The target is a HEPN AbiU2-like domain-containing protein from Legionella.

Target sequence: MDKIKKYRRVALLCCHFSRNYAYYKAGWEKINDSKFNNKFWITVQNNFLDIAVMEWMKLFGSYSEHHHWKNILSDIEKFKIDMLKYCGLNEDEFDRLHNEIKKYRDEFVAHLDSKETMKIPIMTKAFKATKFYYRHIYEQLPKESSIGLPSNLQEHYNLSYSDAEKYYNVQ

Starting binder sequence: NEEERRRIREFLTNLARSIAFLAADFSGDDDDRLYEALFEKRQFLYEAFREFGVDDDEVEAQFAEAFSEARR

Computed backbone of the complex, before any changes:
Amino acid sequence: MDKIKKYRRVALLCCHFSRNYAYYKAGWEKINDSKFNNKFWITVQNNFLDIAVMEWMKLFGSYSEHHHWKNILSDIEKFKIDMLKYCGLNEDEFDRLHNEIKKYRDEFVAHLDSKETMKIPIMTKAFKATKFYYRHIYEQLPKESSIGLPSNLQEHYNLSYSDAEKYYNVQ
Amino acid sequence: NEEERRRIREFLTNLARSIAFLAADFSGDDDDRLYEALFEKRQFLYEAFREFGVDDDEVEAQFAEAFSEARR
């Protein structure tokens, strides 16, 4: 797979993550507590988180992942320093975040306990890492190769969030 | 409400596209249980789409299109 195709797949993974994360977050904010006993909508919301976690792990998880930044980028030491600074994390803090997200993924894969008892990772800093990786990739894509990609991943998230609000506020 | 049902179908279709996109990256070296978990979420989508009047053949067509898209 050539470099431009690899970059574009990373960009698409970042966009998928951001949309699914937004869909999850919108459910958290807009489902009325007195009406939030609908198991169907809870399952849909949880599936968006689960998929977002799997997408994040494709980008930041194991170095065996084809789209991990260590396998895609050439100046990986500078990228790591700049990414951690952008996230406001040191290396140990990022490693702990990574391990929390991995533990969540591993738990739903192994069918451990119900979703109500699983510890849900806080994904705020994970999204920051994704925005930084996306920006780095997007800036290096030729204009013709970035057609259809959002220029700003935060705006992509915001639009996705607004769309999801309409779906959870049925009635 | 048909507009509401159309929007919900679009919402679920986006989940299907993400599942297909992830599945396209799986290889023989990946943990089989990750693929099984992803497959279970695909099975949930058949049930979800049925609630909104989409039969299994239409869902299969959506996944086939999403897999084709992911492989380009």

All structures and effects on binding described here are computed, and none has been tested by experiment.

The first variant changes binder serine 18 to glycine and is strongly disfavored by the calculation. Ser18, in the first helix, hydrogen bonds to target His16, Arg19 and Asn20, whereas glycine only grazes that surface. Losing the hydroxyl probably accounts for much of the penalty, and glycine may also loosen the helix. The starting design remains the baseline.

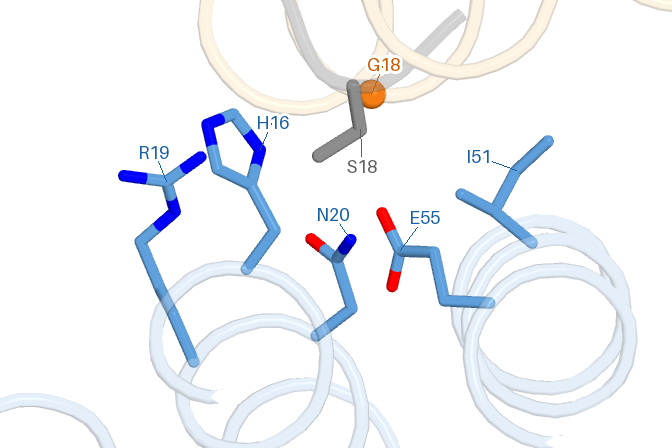
Binder serine 18 to glycine beside target His16, Arg19, Asn20, Ile51 and Glu55, with the old side chain gray, the new one orange and target residues blue. Dashes in these pictures mark polar contacts in a single prediction; the text follows the consensus of the predictions, so the two can differ.

Changing binder leucine 15 to alanine and aspartate 25 to methionine is predicted to weaken binding greatly. In the baseline, Leu15 rests against target Asn47, Phe48 and Ile51, while Asp25 forms a salt bridge with target Arg9 and a hydrogen bond with His67. The variant cannot be placed reliably on the target, so its contacts are unknown, and either loss could be responsible.

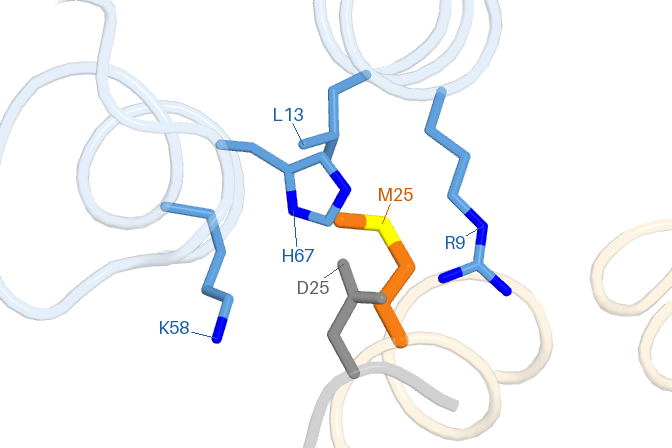
Binder aspartate 25 to methionine, with target Arg9, Leu13, Lys58 and His67.

With arginine 17 to serine and lysine 41 to threonine, the design is a much poorer predicted binder. Binder position 17 hardly reaches the target in either form. Lys41, in the second helix, lies along target Ile51, hydrogen bonds to Asn47 and pairs its charge with Asp50. Short, uncharged threonine retains only packing against Asn47, making this substitution the likelier cause.

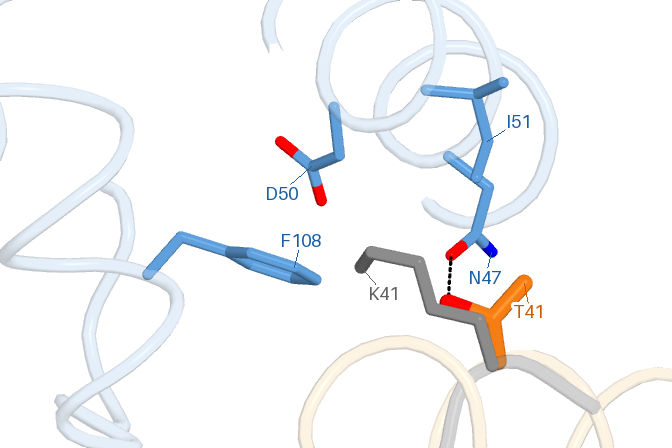
Binder lysine 41 to threonine, with target Asn47, Asp50, Ile51 and Phe108.

The combination of phenylalanine 11 to leucine and phenylalanine 52 to arginine is favored by the calculation. Binder Leu11 occupies the same largely aromatic pocket as phenylalanine, lined by target Tyr23, Trp41, Val44, Phe48, Tyr167 and Tyr168, and gives up only Ala164. Binder Arg52 still leans on target Phe40, which binder Ile8 and Leu12 now also reach. The smaller leucine may let the first helix settle differently, although neither substitution is tested alone. Both enter the baseline.

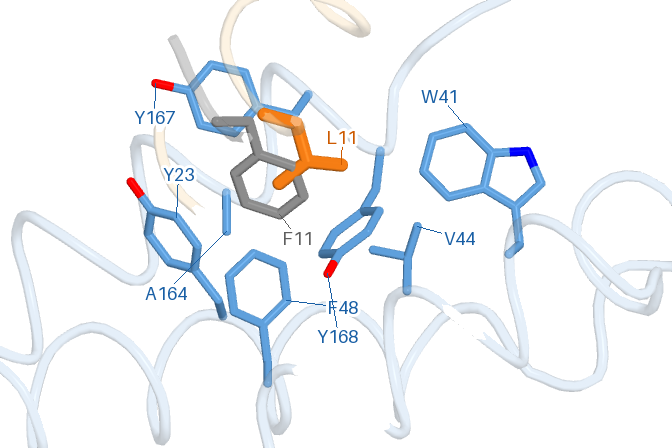
Binder phenylalanine 11 to leucine, with target Tyr23, Trp41, Val44, Phe48, Ala164, Tyr167 and Tyr168.

Leucine 11 to isoleucine, together with aspartate 29 to glutamate, is predicted to be deleterious. Binder Ile11 keeps part of the pocket but loses target Tyr23 and Val44. Isoleucine matches leucine in size but branches closer to the backbone, so shape may matter here. In the binder's loop, Glu29 merely brushes target Ser64, where aspartate had no lasting contact. The baseline keeps Leu11 and Asp29.

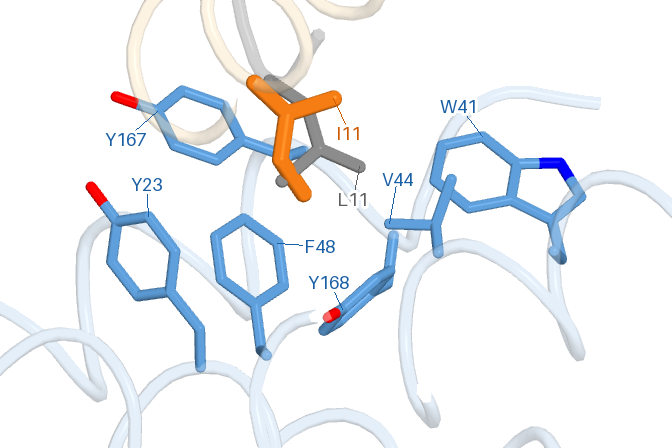
Binder leucine 11 to isoleucine, with target Tyr23, Trp41, Val44, Phe48, Tyr167 and Tyr168.

A variant with glutamate 10 to lysine and phenylalanine 44 to glutamine is predicted to be roughly neutral. Binder Lys10 stays against target Tyr167 and adds a salt bridge to Asp163. Binder Gln44 trades the ring's packing on target Phe40, Thr43 and Val44 for a hydrogen bond to Asn47. The polar gains may offset the lost nonpolar contact, and neither substitution is retained.

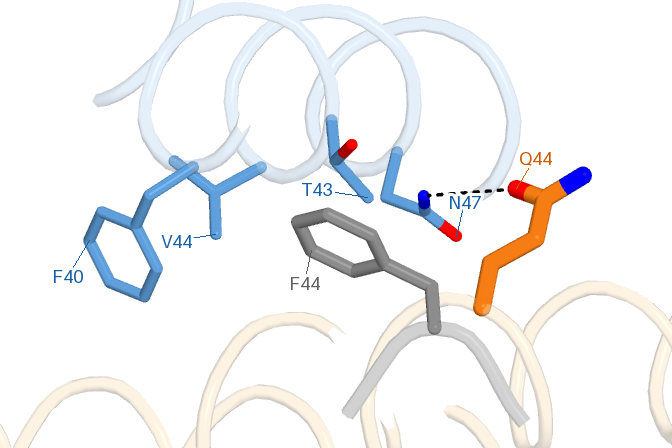
Binder phenylalanine 44 to glutamine, with target Phe40, Thr43, Val44 and Asn47.

The calculation strongly disfavors glutamate 4 to isoleucine. Near the start of the binder's first helix, Glu4 forms a salt bridge with target Lys35, hydrogen bonds to the backbone of Gln171 and touches Val170. Isoleucine preserves only the Val170 contact. This edge of the interface appears to reward a polar side chain, so Glu4 stays.

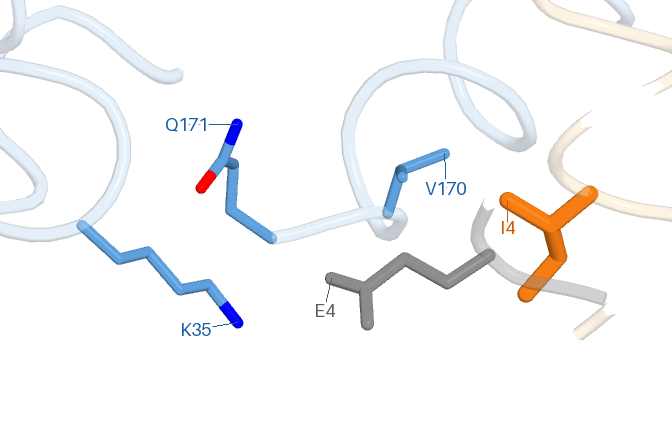
Binder glutamate 4 to isoleucine, with target Lys35, Val170 and Gln171.

Isoleucine 8 to phenylalanine gives a poorer predicted binder. Both side chains sit against target Phe40 and Trp41, but with the larger ring in place, binder Leu11 loses target Trp41, Leu12 loses Phe40 and Leu15 loses Asn47. Binder Asn14 gains contact with target Arg19, yet the added bulk seems to disturb the fit of the helix overall.

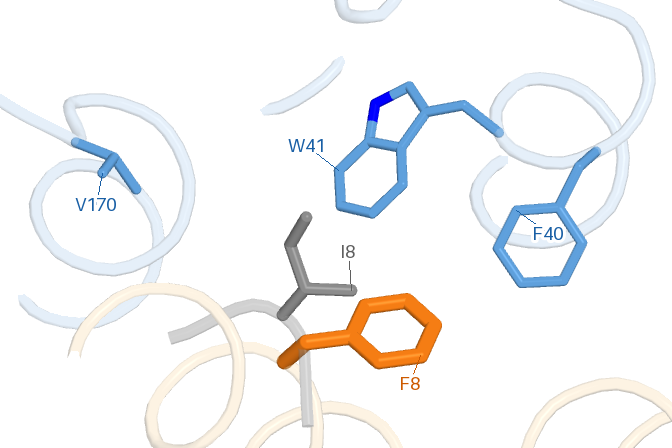
Binder isoleucine 8 to phenylalanine, with target Phe40, Trp41 and Val170.

Predicted binding is essentially unchanged by isoleucine 19 to valine with aspartate 30 to glycine. Binder Val19 settles against target Ile51, which isoleucine only skimmed. In the loop, glycine removes the salt bridge from binder Asp30 to target Lys58, but also its proximity to the like-charged target Glu65. These effects may cancel, and the baseline stands.

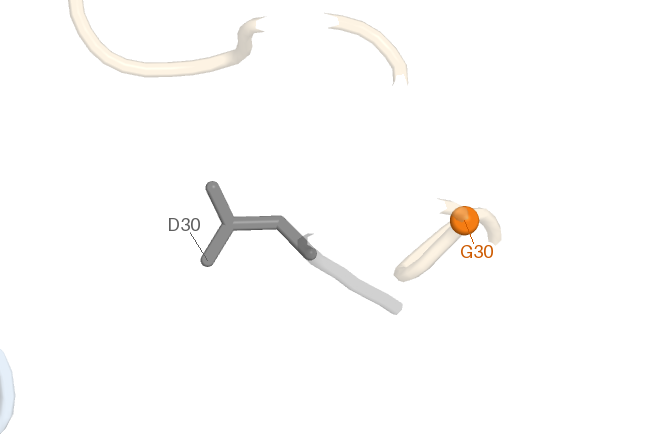
Binder aspartate 30 to glycine, with the old binder overlaid on the new pose and no target residue near enough to draw.

Substituting isoleucine 8 to methionine and leucine 12 to phenylalanine is predicted to weaken binding. Binder Met8 keeps target Trp41 but exchanges Phe40 for Tyr167, while binder Phe12 keeps target Phe40 and adds Val44. Elsewhere, binder Glu10, Asn14 and Leu15 lose packing against target Tyr167, Tyr23 and Asn47, respectively. Longer or bulkier side chains here may again displace their neighbors, though the two effects cannot be separated.

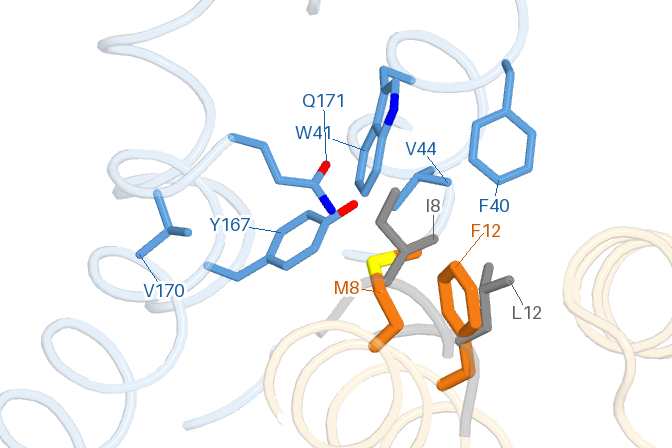
Binder isoleucine 8 to methionine and leucine 12 to phenylalanine, with target Phe40, Trp41, Val44, Tyr167, Val170 and Gln171.

Pairing isoleucine 8 to phenylalanine with serine 27 to glycine is disfavored by the calculation. Binder Phe8 again meets target Phe40 and Trp41, and binder Leu12 again loses Phe40. In the loop, glycine removes only the faint contact of binder Ser27 with target His66. Since Phe8 is also disfavored alone, it probably drives this result.

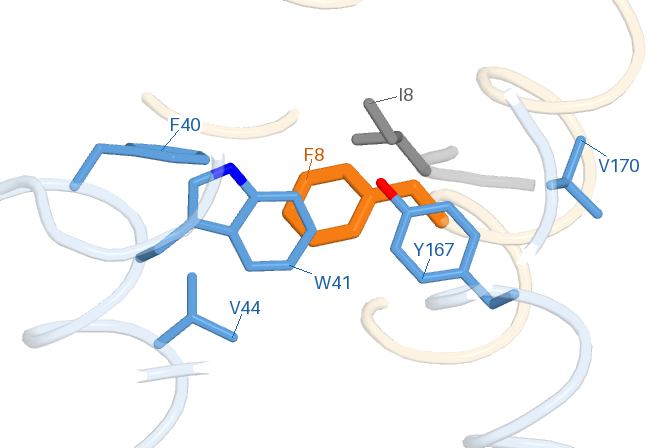
Binder isoleucine 8 to phenylalanine, with target Phe40, Trp41, Val44, Tyr167 and Val170.

Leucine 22 to valine and leucine 38 to alanine are together predicted to be about neutral. Binder Leu22 contacts target Met54 and Lys58, whereas valine contacts Ile51, Met54 and Glu55. Binder position 38 touches target Met54 even as alanine, and binder Phe26 now joins it there. This patch seems to tolerate smaller nonpolar residues, but the baseline keeps both leucines.

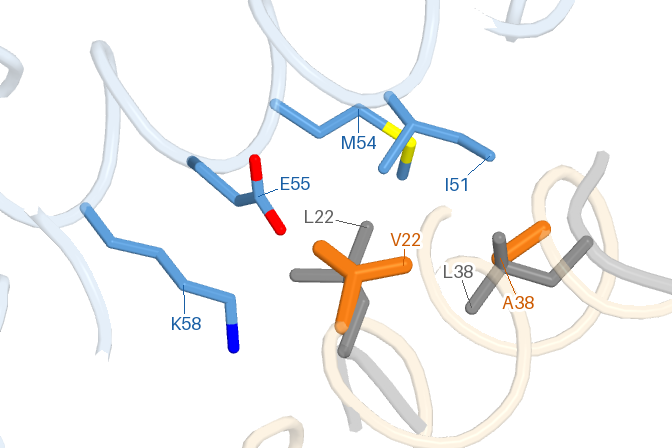
Binder leucine 22 to valine and leucine 38 to alanine, with target Ile51, Met54, Glu55 and Lys58.

Leucine 15 to valine with leucine 34 to phenylalanine is predicted to be highly deleterious. The shorter binder Val15 holds target Phe48 but no longer reaches Asn47. In the second helix, binder Phe34 keeps target Met54 and Arg105 and adds Val109. Meanwhile, binder Leu11 and Leu12 lose target Trp41 and Phe40, respectively. Either an underfilled position 15 or a crowded position 34 could unsettle the first helix.

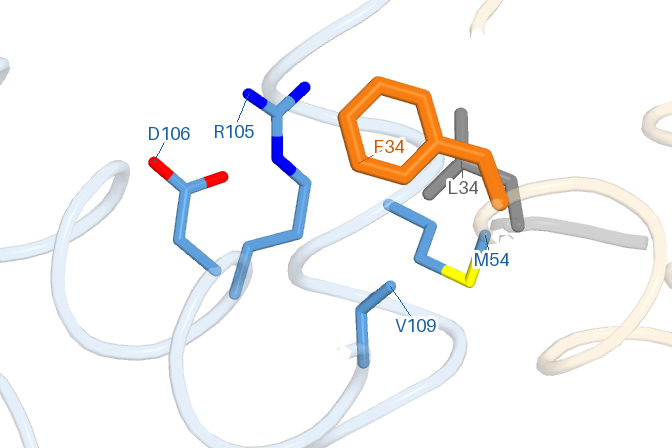
Binder leucine 34 to phenylalanine, with target Met54, Arg105, Asp106 and Val109.

A much poorer predicted binder results from serine 18 to glycine with leucine 34 to glutamate. No dependable bound arrangement emerges. In the baseline, binder Ser18 hydrogen bonds to target Arg19 and Asn20 and touches Ile51, while binder Leu34 covers target Met54 and Arg105. Gly18 was already strongly disfavored alone, and a charge beside the nonpolar Met54 may add to the cost.

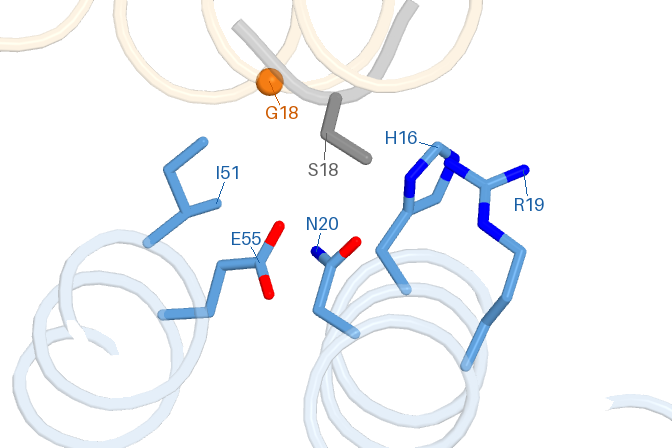
Binder serine 18 to glycine, with the variant overlaid on the earlier design's pose beside target His16, Arg19, Asn20, Ile51 and Glu55.

Aspartate 25 to tryptophan is predicted to strengthen binding. Binder Asp25 gives up salt bridges to target Arg9 and Lys58, and the indole ring instead lies against target Arg9 and Leu12, both of which binder Phe21 relinquishes. Binder Phe26 gains target Leu13 and His67, and binder Asp29 takes over pairing with target Lys58. The gain plausibly comes from covering nonpolar surface while the loop still satisfies that charge. Trp25 joins the baseline.

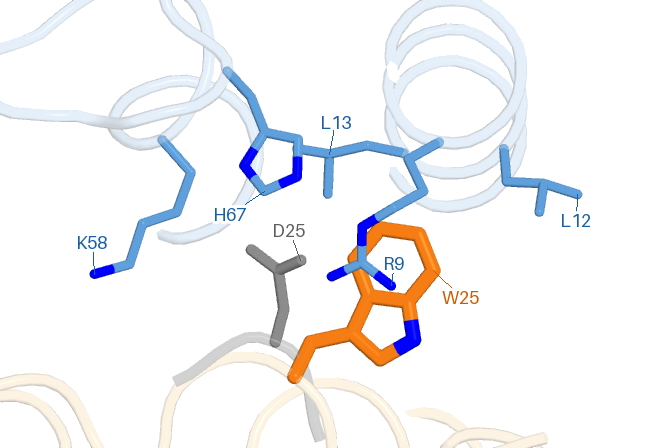
Binder aspartate 25 to tryptophan, with target Arg9, Leu12, Leu13, Lys58 and His67.

Alanine 48 to leucine is predicted to weaken binding sharply. Binder Ala48, in the second helix, has only marginal contact with target Phe40, while leucine presses against Phe40 and Thr43. However, binder Leu11, Leu12 and Leu22 lose target Val44, Phe40 and Ile51, respectively. The larger side chain may act as a wedge that shifts the first helix, and it is not retained.

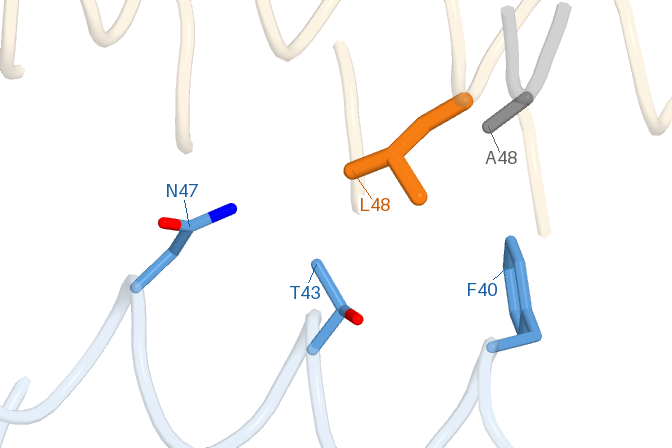
Binder alanine 48 to leucine, with target Phe40, Thr43 and Asn47.

The best design carries phenylalanine 11 to leucine, aspartate 25 to tryptophan and phenylalanine 52 to arginine. It is a far better predicted binder than the starting design, and its interface is modeled with confidence.

Final binder sequence: NEEERRRIRELLTNLARSIAFLAAWFSGDDDDRLYEALFEKRQFLYEAFRERGVDDDEVEAQFAEAFSEARR

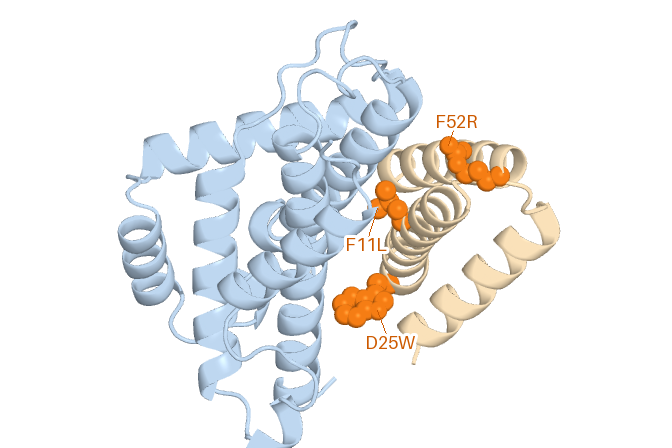
The whole final complex, with the target pale blue, the binder pale orange and side chains that differ from the start as orange spheres.

Against this target, the predictions favor a first helix with closely fitted aliphatic side chains: binder Ile8 and Leu12 against target Phe40, Leu11 in the pocket around target Tyr23, Trp41 and Tyr168, and Leu15 against target Asn47 and Phe48. A large aromatic residue is favored at binder position 25, over target Arg9 and Leu12, in a design whose acidic loop pairs with target Lys58.

The favored polar residues are binder Ser18, hydrogen bonding to target Asn20, and probably the long, positive Lys41, reaching target Asp50. Glutamate is also preferred to isoleucine at binder position 4, although it makes no steady contact in the final model. Binder positions 10, 19, 22, 30, 38 and 44 appear more forgiving, on the evidence of paired substitutions.

The calculations argue against glycine at binder position 18 and added bulk at positions 8 and 48, where larger side chains near target Phe40 come at the expense of neighboring contacts. Less certainly, because each accompanies another substitution, they also disfavor isoleucine at binder position 11, shorter side chains at 15 and 41, and phenylalanine or glutamate at 34.